Improving a nanobody against CDAN1-interacting nuclease 1, one mutant at a time

Target, CDAN1-interacting nuclease 1 from Cercospora (possibly one domain of it): MDALPYSGIPAHKIKIIFQAACARRHRNPQIEDIIRTTGTDVDREVVSAILEGALRLLPPDRSEEGDSLRREKEAIRAAHANAAEHSFVQAIKECYQGGMRDESQQKKDIRQAIDNGVENIINLTPDIMFDTPAEFNGKQICWMEFKNTFGFRKNPFIHRKHIKQVKRYRDALGPGVIVYRLGYEQNLFQIEGVGCYRETDVLSAIGKGVSA
Starting binder, a nanobody: QVQLVESGGGLVQAGGSLRLSCAASGRTFSIYAMGWFRQAPGKEREFVAAISWGGGSTYYADSVKGRFTISRDNAKNTVYLQMNSLKPEDTAVYYCAASSRFNLLKFTEENIDYWGQGTQVTVSS

Backbone model:
Amino acid sequence: MDALPYSGIPAHKIKIIFQAACARRHRNPQIEDIIRTTGTDVDREVVSAILEGALRLLPPDRSEEGDSLRREKEAIRAAHANAAEHSFVQAIKECYQGGMRDESQQKKDIRQAIDNGVENIINLTPDIMFDTPAEFNGKQICWMEFKNTFGFRKNPFIHRKHIKQVKRYRDALGPGVIVYRLGYEQNLFQIEGVGCYRETDVLSAIGKGVSA
Amino acid sequence: QVQLVESGGGLVQAGGSLRLSCAASGRTFSIYAMGWFRQAPGKEREFVAAISWGGGSTYYADSVKGRFTISRDNAKNTVYLQMNSLKPEDTAVYYCAASSRFNLLKFTEENIDYWGQGTQVTVSS
């Protein structure tokens, strides 16, 4: 019996968590405080991502200690994000039988195209670009973009940035998908030619044979 | 299936101009790179020009750079080749082509998914 398909986390569950985080943002709230106050059954890592979104609304602590702590947190976050992205791209690369290019390979292709006189180069490099459209979940896709976070509509500044990015990719590179490591808000967006998936569902589908 | 139908060929004097059109029927025009090849009598078919999915990137054979311009109108499912300063050496059957390959440097005969039937261009001296 197959597991129930993932369709995202309902907006009302996210709203409760986000509001609780925003209300407490000046008091150094912890994930445990948010879980206790809301009674949420949402996964701990997702609660953490929503809390991070709410904390992004604070002005930065400009003290020397605040700067040092912020830099340390950002470095750890970046290292985890880079590792998660690399792991995802490697998993696709190892399983996918057709041709695909990671970001480094795409940059090499762009340099070669410039050197050979291709005009008006499209200088956009999603995490994965397929050599020819790939079949994924009954649709043709040309690219995948991975995000090491939880996708939700109210994520300050971040959601709008993601929407702008995938629309640019869709317009320039064709249909594709955005992949959130931690999942996403139910009905996060409706963009023709762009799908939204949780990482674990994408990796499961590859285990069943994503091919050209 | 995608069907490609060329038009606009004909007889023209050297130095003249012609505009070729290629109408695509079928679904998925917008995810194909489009382009043109030509074949003169007794010669192998050769690449002329290609244009990317969104119409942003173009690539030309050296023999036609500066004289030919490729463009596309995705709303009309049509690709165009504007040929200026025509020479007798441009005389050939011109074929519209579509490739699902993203990379325009890979717009080569072995990577073409669909071909048109061809349209004759004759440039008289």
């Amino acid at each position: 019996m197959d597991a129930l398909p993932y369709s995202g986390i309902p907006a009302h569950k996210i709203k409760i968590i986000f509001q609780a985080a925003c209300a407490r943002r000046h008091r150094n709230p912890q994930i445990e405080d948010i879980i206790r106050t809301t009674g949420t059954d949402v996964d701990r890592e997702v609660v953490s991502a929503i809390l991070e979104g709410a904390l992004r609304l604070l002005p930065p602590d400009r003290s020397e200690e605040g700067d040092s702590l912020r830099r340390e947190k950002e470095a750890i976050r970046a290292a985890h994000a880079n590792a998660a992205e690399h792991s995802f791209v490697q998993a696709i690369k190892e399983c996918y039988q057709g041709g695909m290019r990671d970001e480094s390979q795409q940059k090499k292709d762009i340099r070669q195209a410039i050197d050979n006189g291709v005009e008006n180069i499209i200088n956009l490099t999603p995490d994965i670009m397929f050599d020819t459209p790939a079949e994924f979940n009954g649709k043709q896709i040309c690219w995948m973009e991975f995000k090491n976070t939880f996708g939700f509509r109210k994520n300050p500044f971040i959601h709008r940035k993601h929407i702008k990015q995938v629309k640019r990719y869709r317009d320039a590179l064709g249909p594709g998908v955005i992949v959130y490591r931690l999942g996403y808000e139910q009905n996060l967006f409706q963009i023709e030619g762009v799908g939204c998936y949780r990482e674990t569902d994408v990796l499961s589908a590859i285990g069943k044979g994503v091919s050209a | 299936q995608v069907q490609l139908v060329e038009s606009g060929g004909g007889l023209v004097q050297a130095g003249g101009s012609l505009r070729l059109s290629c109408a695509a029927s079928g679904r998925t025009f917008s995810i194909y790179a489009m382009g043109w090849f030509r074949q003169a009598p007794g010669k192998e078919r050769e690449f002329v020009a290609a244009i990317s999915w969104g119409g942003g990137s173009t690539y030309y054979a050296d023999s036609v750079k500066g004289r030919f311009t490729i463009s596309r109108d995705n709303a009309k499912n049509t690709v165009y080749l504007q040929m200026n300063s025509l020479k007798p050496e441009d005389t050939a059957v011109y074929y519209c082509a579509a490739s699902s390959r993203f990379n325009l440097l890979k717009f080569t005969e072995e990577n073409i998914d669909y071909w048109g039937q061809g349209t004759q261009v004759t440039v008289s001296s």

Residues are numbered sequentially along each chain as shown, so binder numbers may differ from standard antibody schemes. Everything said here about structure or binding was computed, and nothing was measured.

The target site combined a helical face (Asp109, Gln112, Ala113, Asn116), a loop from Gly117 to Ile122, strand residues Met129 and Phe130, the neighbouring Asp131, Thr132 and Pro133, and a helix end at Asp171 to Leu173. It therefore offered greasy patches, exposed backbone and several acidic side chains. In the starting model, the binder's CDR2 lay along the Gly117 loop: Ser57 hydrogen-bonded to the backbone of target Asn120 and Ile122, Thr58 paired backbone to backbone with Glu119, and Tyr59 covered Gly117 and Val118. Trp53 rested on target Leu173 and Gly174. From CDR3, Phe102 covered Met129 and Leu173, while Leu105 sat against Gln112, Asn116 and Val118.

The first mutant carried Gly55→Asn + Ser100→Tyr + Phe102→Asn. In the parent, here the starting design, Gly55 had no steady contact, Ser100 touched target Thr132, and Phe102 covered Met129 and Leu173 while its backbone paired with Asp131. The mutant outperformed the parent in silico, and all three replacements were carried forward. Tyr100 reached Pro133 as well as Thr132. Asn102 kept the backbone pairing and added side-chain hydrogen bonds to target Arg101 and the backbone of Phe130. A polar side chain probably suited this mixed strand edge better than a purely greasy one, though the replacements were not separated.

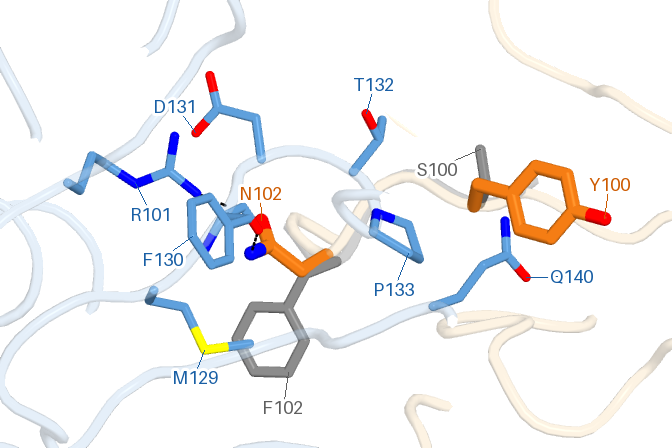
Close-up of Phe102→Asn and Ser100→Tyr near target Arg101, Met129, Phe130, Asp131, Thr132, Pro133 and Gln140, with the old side chains gray, the new ones orange and the target's residues blue. Here and below, any dashes link polar atoms that lie close in one sampled model; some don't hold up in repeat predictions, and the text doesn't count them.

The next mutant combined Phe29→Leu + Gly56→Tyr + Tyr59→Asp. Phe29 had packed against target Pro175 and Gly193, Gly56 lay at the margin of Asn120, and Tyr59 covered Gly117 and Val118. The predicted effect was strongly negative, so the parent stayed. The model gave no dependable placement for the new side chains. Asp59 would have put a charge where an aromatic ring had met Val118, a plausible contributor among three changes.

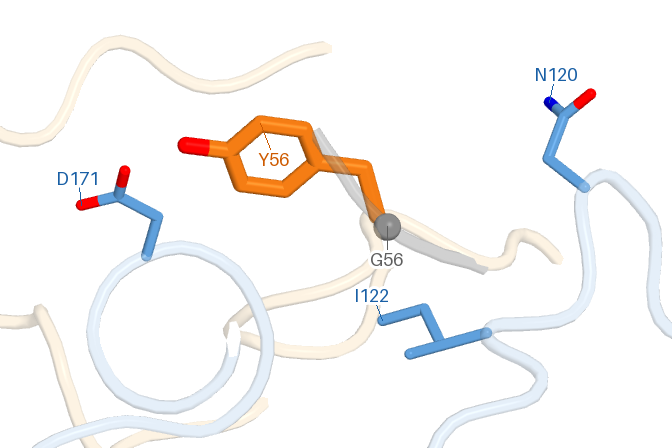
Close-up of Gly56→Tyr, laid onto the earlier design's pose, near target Asn120, Ile122 and Asp171.

Three lysines came next: Thr58→Lys + Arg101→Lys + Asn102→Lys. Thr58 paired through its backbone with target Glu119, the binder's Arg101 skimmed Asp131 and Thr132, and Asn102 held its hydrogen bonds to the strand edge. Predicted affinity decreased greatly, and the parent was retained. Lys58 and Lys101 kept the contacts of their predecessors, but Lys102 kept only packing on Met129. The lost hydrogen bonds at position 102 are the likeliest reason.

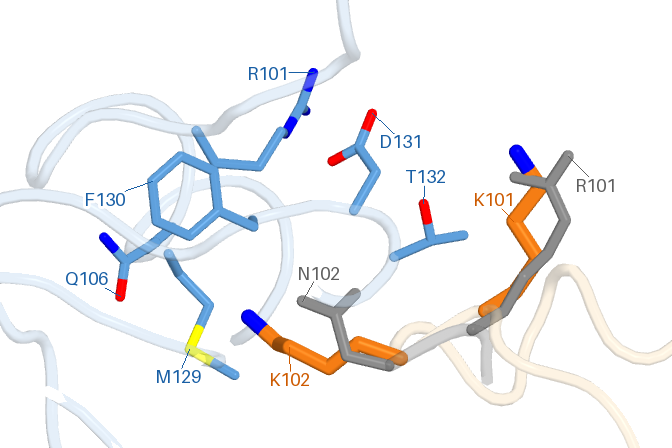
Close-up of Asn102→Lys and Arg101→Lys near target Arg101, Gln106, Met129, Phe130, Asp131 and Thr132.

Another mutant joined Arg27→Trp + Phe29→Asn + Asn102→Ser. Arg27 had only grazed target Gln140, Phe29 packed on Pro175 and Gly193, and Asn102 bonded to Arg101 and the Phe130 backbone. The mutant underperformed the parent by a wide margin in silico and was dropped. Its binding mode could not be modelled with confidence. Serine is polar like asparagine but shorter, so it may not have spanned the same distance; the other two changes could also have mattered.

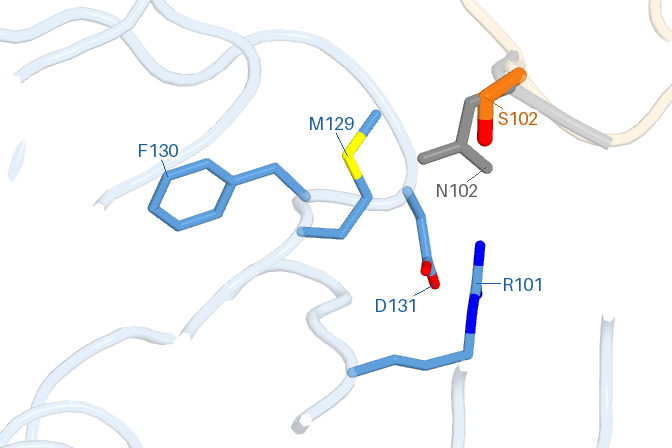
Close-up of Asn102→Ser, laid onto the earlier design's pose, near target Arg101, Met129, Phe130 and Asp131.

Then came Ser57→Thr + Tyr59→Trp + Tyr100→Phe, all fairly conservative. Ser57 hydrogen-bonded to the backbone of target Asn120, Tyr59 covered Gly117 and Val118, and Tyr100 lay on Thr132 and Pro133. The modelled interface deteriorated severely, and the parent stood. No reliable contacts could be read for the new residues. Threonine and tryptophan are both bulkier than what they replaced, and the Gly117 loop may have had little room for them.

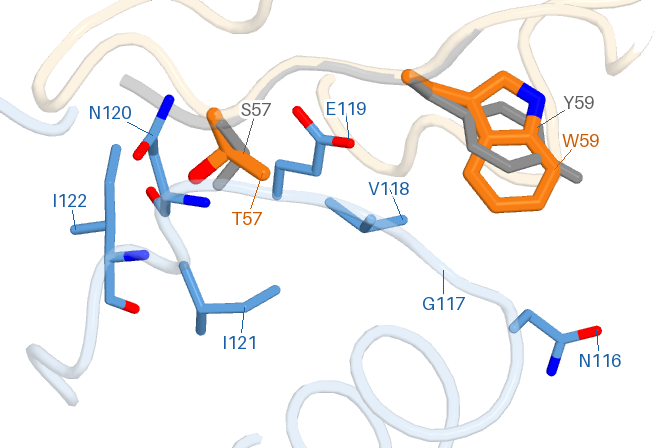
Close-up of Ser57→Thr and Tyr59→Trp, laid onto the earlier design's pose, near target Asn116, Gly117, Val118, Glu119, Asn120, Ile121 and Ile122.

A single replacement followed, Arg101→Ile. The binder's Arg101 made only slight contact with target Asp131 and Thr132. The change was expected to reduce affinity by a large amount, so arginine was kept. Ile101 touched the same two residues just as lightly, while neighbouring Asn102 lost its packing on Met129. Losing a positive charge close to Asp131 may have contributed, but the contacts alone do not account for so large a drop.

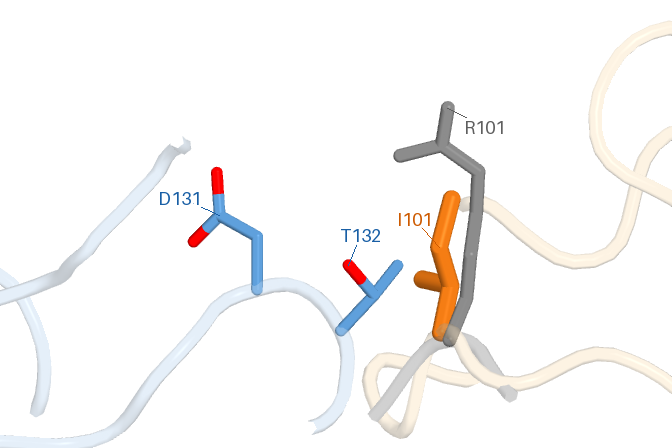
Close-up of Arg101→Ile near target Asp131 and Thr132.

The following mutant held Thr58→Lys + Tyr100→Gln + Asn102→Pro. Thr58 paired with the backbone of Glu119, Tyr100 packed on Thr132 and Pro133, and Asn102 supplied the hydrogen bonds at the strand edge. In silico the mutant fell far below the parent, which was kept. Lys58 and Gln100 retained their contacts, whereas Pro102 was left with faint touches on Met129 and Asp131. Proline has no polar side chain to replace asparagine's bonds, which probably hurt.

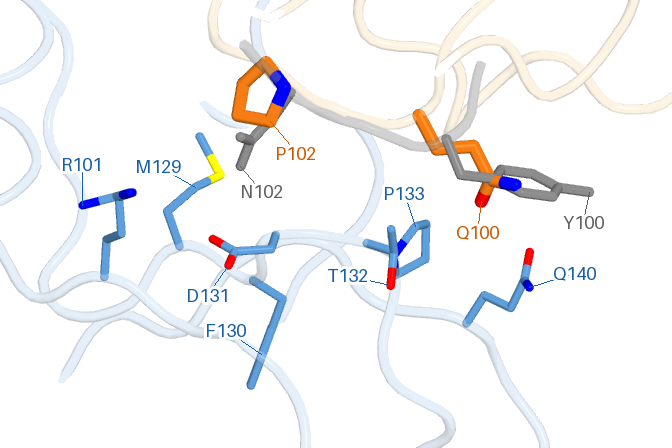
Close-up of Asn102→Pro and Tyr100→Gln near target Arg101, Met129, Phe130, Asp131, Thr132, Pro133 and Gln140.

Leu104→Val was tested alone. Leu104 packed on target Val118. Predicted affinity decreased, though less drastically than in the preceding mutant, and leucine stayed. Val104 still met Val118, but Tyr32 lost Met129, Tyr59 lost Gly117 and Tyr60 lost Glu119. The smaller side chain may have let the surrounding packing loosen.

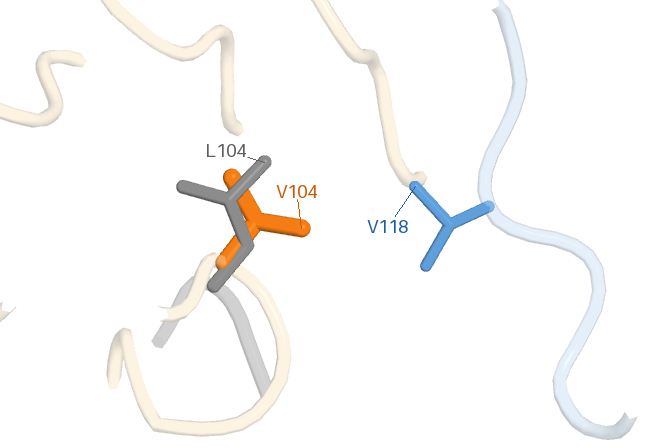
Close-up of Leu104→Val near target Val118.

Next, Ser57→Val + Tyr59→Phe + Asn102→Ser were introduced together. Ser57 bonded to the backbone of Asn120, Tyr59 covered Gly117 and Val118, and Asn102 bonded to Arg101 and the Phe130 backbone. The predicted effect was heavily negative; nothing was carried forward. No trustworthy pose emerged. Valine and phenylalanine each lack the hydroxyl of the residue replaced, so lost polarity is a reasonable suspicion.

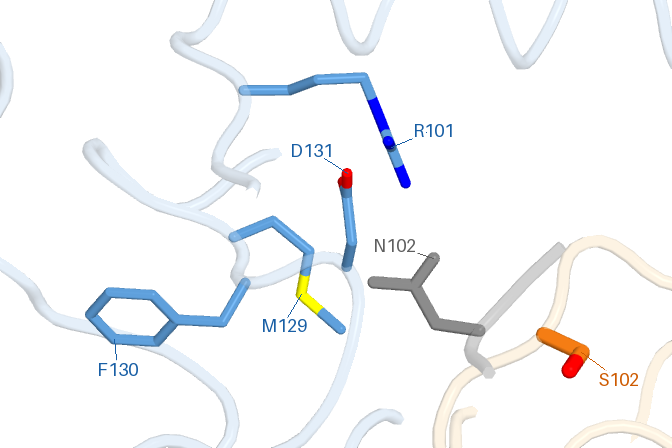
Close-up of Asn102→Ser, laid onto the earlier design's pose, near target Arg101, Met129, Phe130 and Asp131.

A further mutant had Tyr32→Leu + Gly56→Tyr + Leu105→Trp. Tyr32 packed on target Met129 and Leu173, Gly56 sat near Asn120, and Leu105 rested on Gln112, Asn116 and Val118. It was expected to reduce affinity sharply, and the parent remained. The new residues could not be placed with confidence. Two of them were much larger than their predecessors, so crowding is a possible cause.

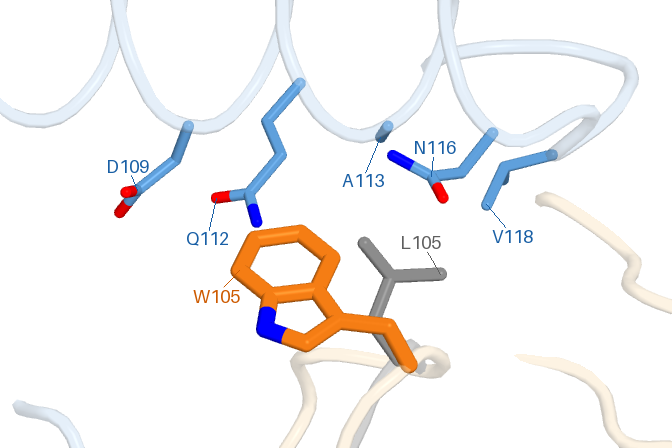
Close-up of Leu105→Trp, laid onto the earlier design's pose, near target Asp109, Gln112, Ala113, Asn116 and Val118.

Phe29→Leu + Tyr59→Val + Asn102→Asp were then combined. Phe29 met Pro175 and Gly193, Tyr59 covered Gly117 and Val118, and Asn102 anchored the strand edge. The modelled interface deteriorated badly, leaving the parent unchanged. Again, no firm contacts were available. Asp102 would have brought a negative charge close to target Asp131, which may have been unfavourable, although Arg101 was also nearby.

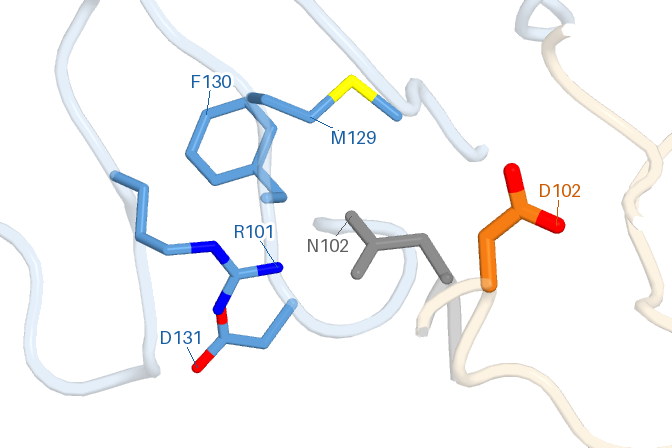
Close-up of Asn102→Asp, laid onto the earlier design's pose, near target Arg101, Met129, Phe130 and Asp131.

The mutant after that carried Arg27→Ala + Leu104→Asn + Leu105→Phe. Arg27 grazed Gln140, Leu104 packed on Val118, and Leu105 filled the space by Gln112, Asn116 and Val118. Against the parent it underperformed heavily in silico and was discarded. The model did not settle on a credible arrangement. Polar Asn104 was a poor match for greasy Val118, one likely factor among three.

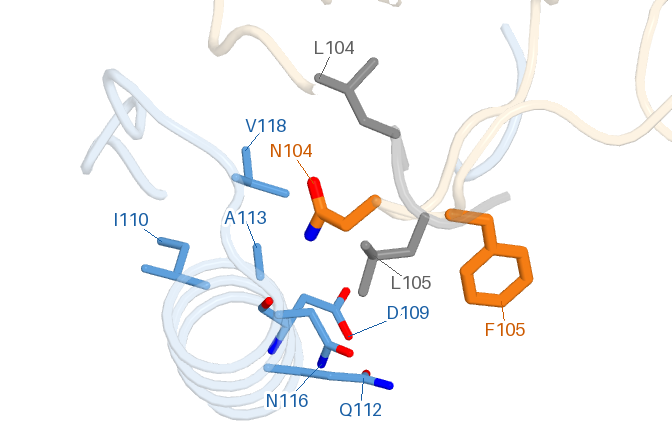
Close-up of Leu105→Phe and Leu104→Asn, laid onto the earlier design's pose, near target Asp109, Ile110, Gln112, Ala113, Asn116 and Val118.

Trp53→Thr + Tyr59→Ser + Leu105→Ser came next. Trp53 hydrogen-bonded to the backbone of target Arg170 and Asp171 and packed on Ala172, Leu173 and Gly174; Tyr59 and Leu105 covered Val118 and its neighbours. Predicted affinity dropped steeply, so the parent was kept. No dependable contacts remained to compare. Three large or greasy side chains had become small polar ones, and the lost packing surface probably mattered.

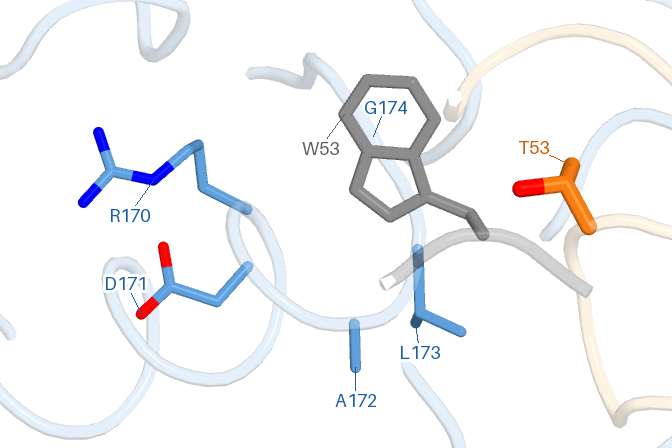
Close-up of Trp53→Thr near target Arg170, Asp171, Ala172, Leu173 and Gly174.

The next combination was Gly54→Ile + Thr58→Lys + Arg101→Ile. Gly54 just reached Asp171, Thr58 paired with the backbone of Glu119, and the binder's Arg101 skimmed Asp131 and Thr132. The mutant was expected to enhance affinity, and it became the new parent with all three replacements. Ile54 packed on Ala172, Leu173 and Gly174, and Asn55 gained a hydrogen bond to the backbone of Ala172. Contacts at 58 and 101 were unchanged. The new greasy surface at 54 is the clearest explanation, but the share of each replacement is unknown, and Arg101→Ile had looked harmful alone.

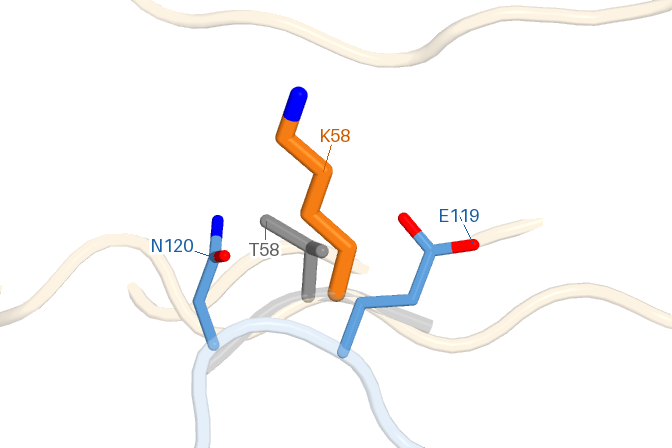
Close-up of Thr58→Lys near target Glu119 and Asn120.

On this new parent, Ser30→Gly + Asn55→His + Tyr100→Gln were tried. Ser30 packed on Pro133 and hydrogen-bonded to Gln140, Asn55 packed on Ile122 and Ala172 and bonded to the latter's backbone, and Tyr100 lay on Thr132 and Pro133. The predicted effect was negative, and the parent held. Gly30 lost its hydrogen bond, His55 kept the packing but not the bond, and Gln100 kept only Thr132. Fewer polar links and less aromatic surface fit the decline.

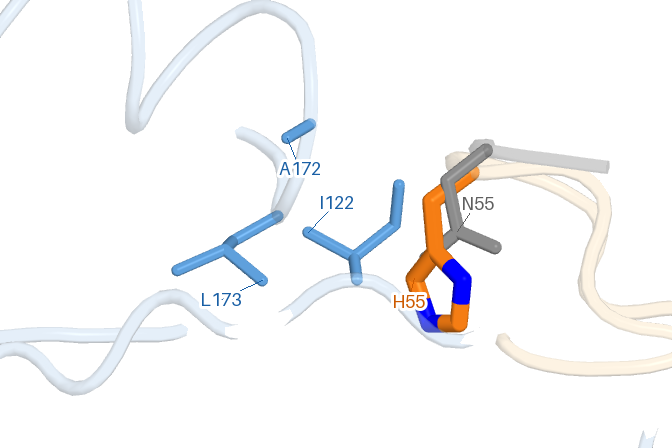
Close-up of Asn55→His near target Ile122, Ala172 and Leu173.

Ala33→Thr was made alone. Ala33, in CDR1, had no steady contact with the target. The modelled interface improved, and Thr33 was carried forward. Thr33 touched nothing on the target either, but nearby Tyr32 now packed on Met129 and Cys142 and hydrogen-bonded to the backbone of Leu173, while Ile54 and Tyr100 gave up some packing. The benefit may have been indirect, through Tyr32.

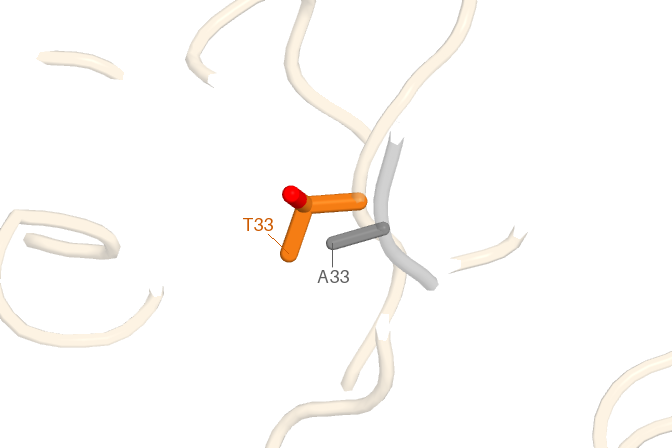
Close-up of Ala33→Thr, where no target residue is close enough to be drawn.

Finally, Tyr32→Ser + Lys58→Glu + Leu104→Ile were combined. Tyr32 held the contacts just described, Lys58 paired through its backbone with Glu119, and Leu104 lightly touched Val118. The mutant underperformed the parent by a large margin in silico. Ser32 only brushed Pro133, Glu58 kept the backbone pairing but sat near the like charge of Glu119, and Ile104 packed on Val118. Lost aromatic contact and charge repulsion are both plausible causes.

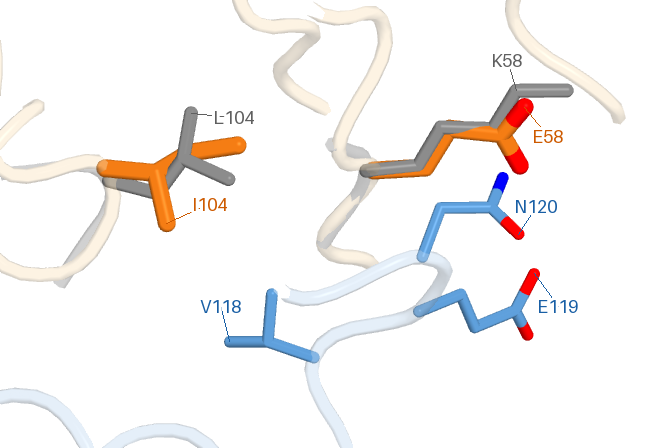
Close-up of Lys58→Glu and Leu104→Ile near target Val118, Glu119 and Asn120.

The best design overall was therefore the Ala33→Thr mutant, predicted to be far better than the start. It also carried Ile54, Asn55, Lys58, Tyr100, Ile101 and Asn102.

Final binder: QVQLVESGGGLVQAGGSLRLSCAASGRTFSIYTMGWFRQAPGKEREFVAAISWINGSKYYADSVKGRFTISRDNAKNTVYLQMNSLKPEDTAVYYCAASYINNLLKFTEENIDYWGQGTQVTVSS

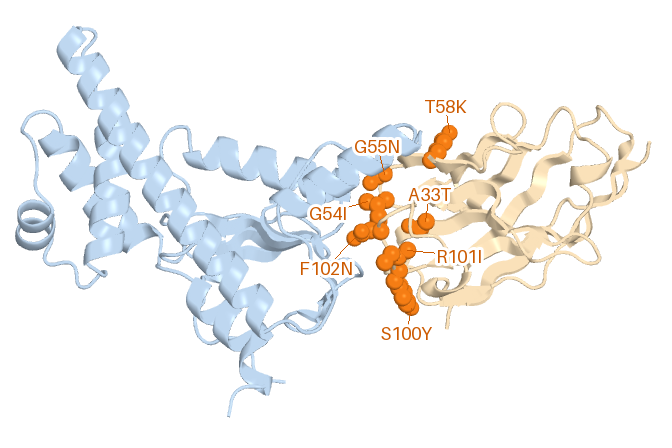
The whole final complex, with the target pale blue, the binder pale orange and the side chains that differ from the start shown as orange spheres.

What, then, do the predictions favor against this target? At the strand edge, they favor asparagine at binder position 102, bonding to Arg101 and the backbone of Phe130 and Asp131; lysine, serine, proline and aspartate all appeared in losing mutants, though always in company. Beside it, Tyr100 offers aromatic surface to Thr132.

Along the Gly117 loop, they favor a small hydroxyl side chain at Ser57, an aromatic tyrosine at 59 and a medium-sized greasy leucine at 105. Every substitute at these positions lost, but none was tested alone. At 104, leucine is the safer choice, since valine was unfavourable by itself. At 58, the backbone pairing with Glu119 persisted whichever side chain was present; lysine is compatible with a good design, while glutamate risks repulsion.

Near Ala172 and Leu173, a greasy Ile54, a polar Asn55 and an aromatic Tyr32 work together in the final model. Position 33 shows that a residue without target contact can still matter. Position 101 warns that context counts: isoleucine lost alone yet belonged to a winning trio. The main things to avoid are stripping polar groups from the strand edge, shrinking the greasy and aromatic contacts, and adding bulk or negative charge beside the Gly117 loop.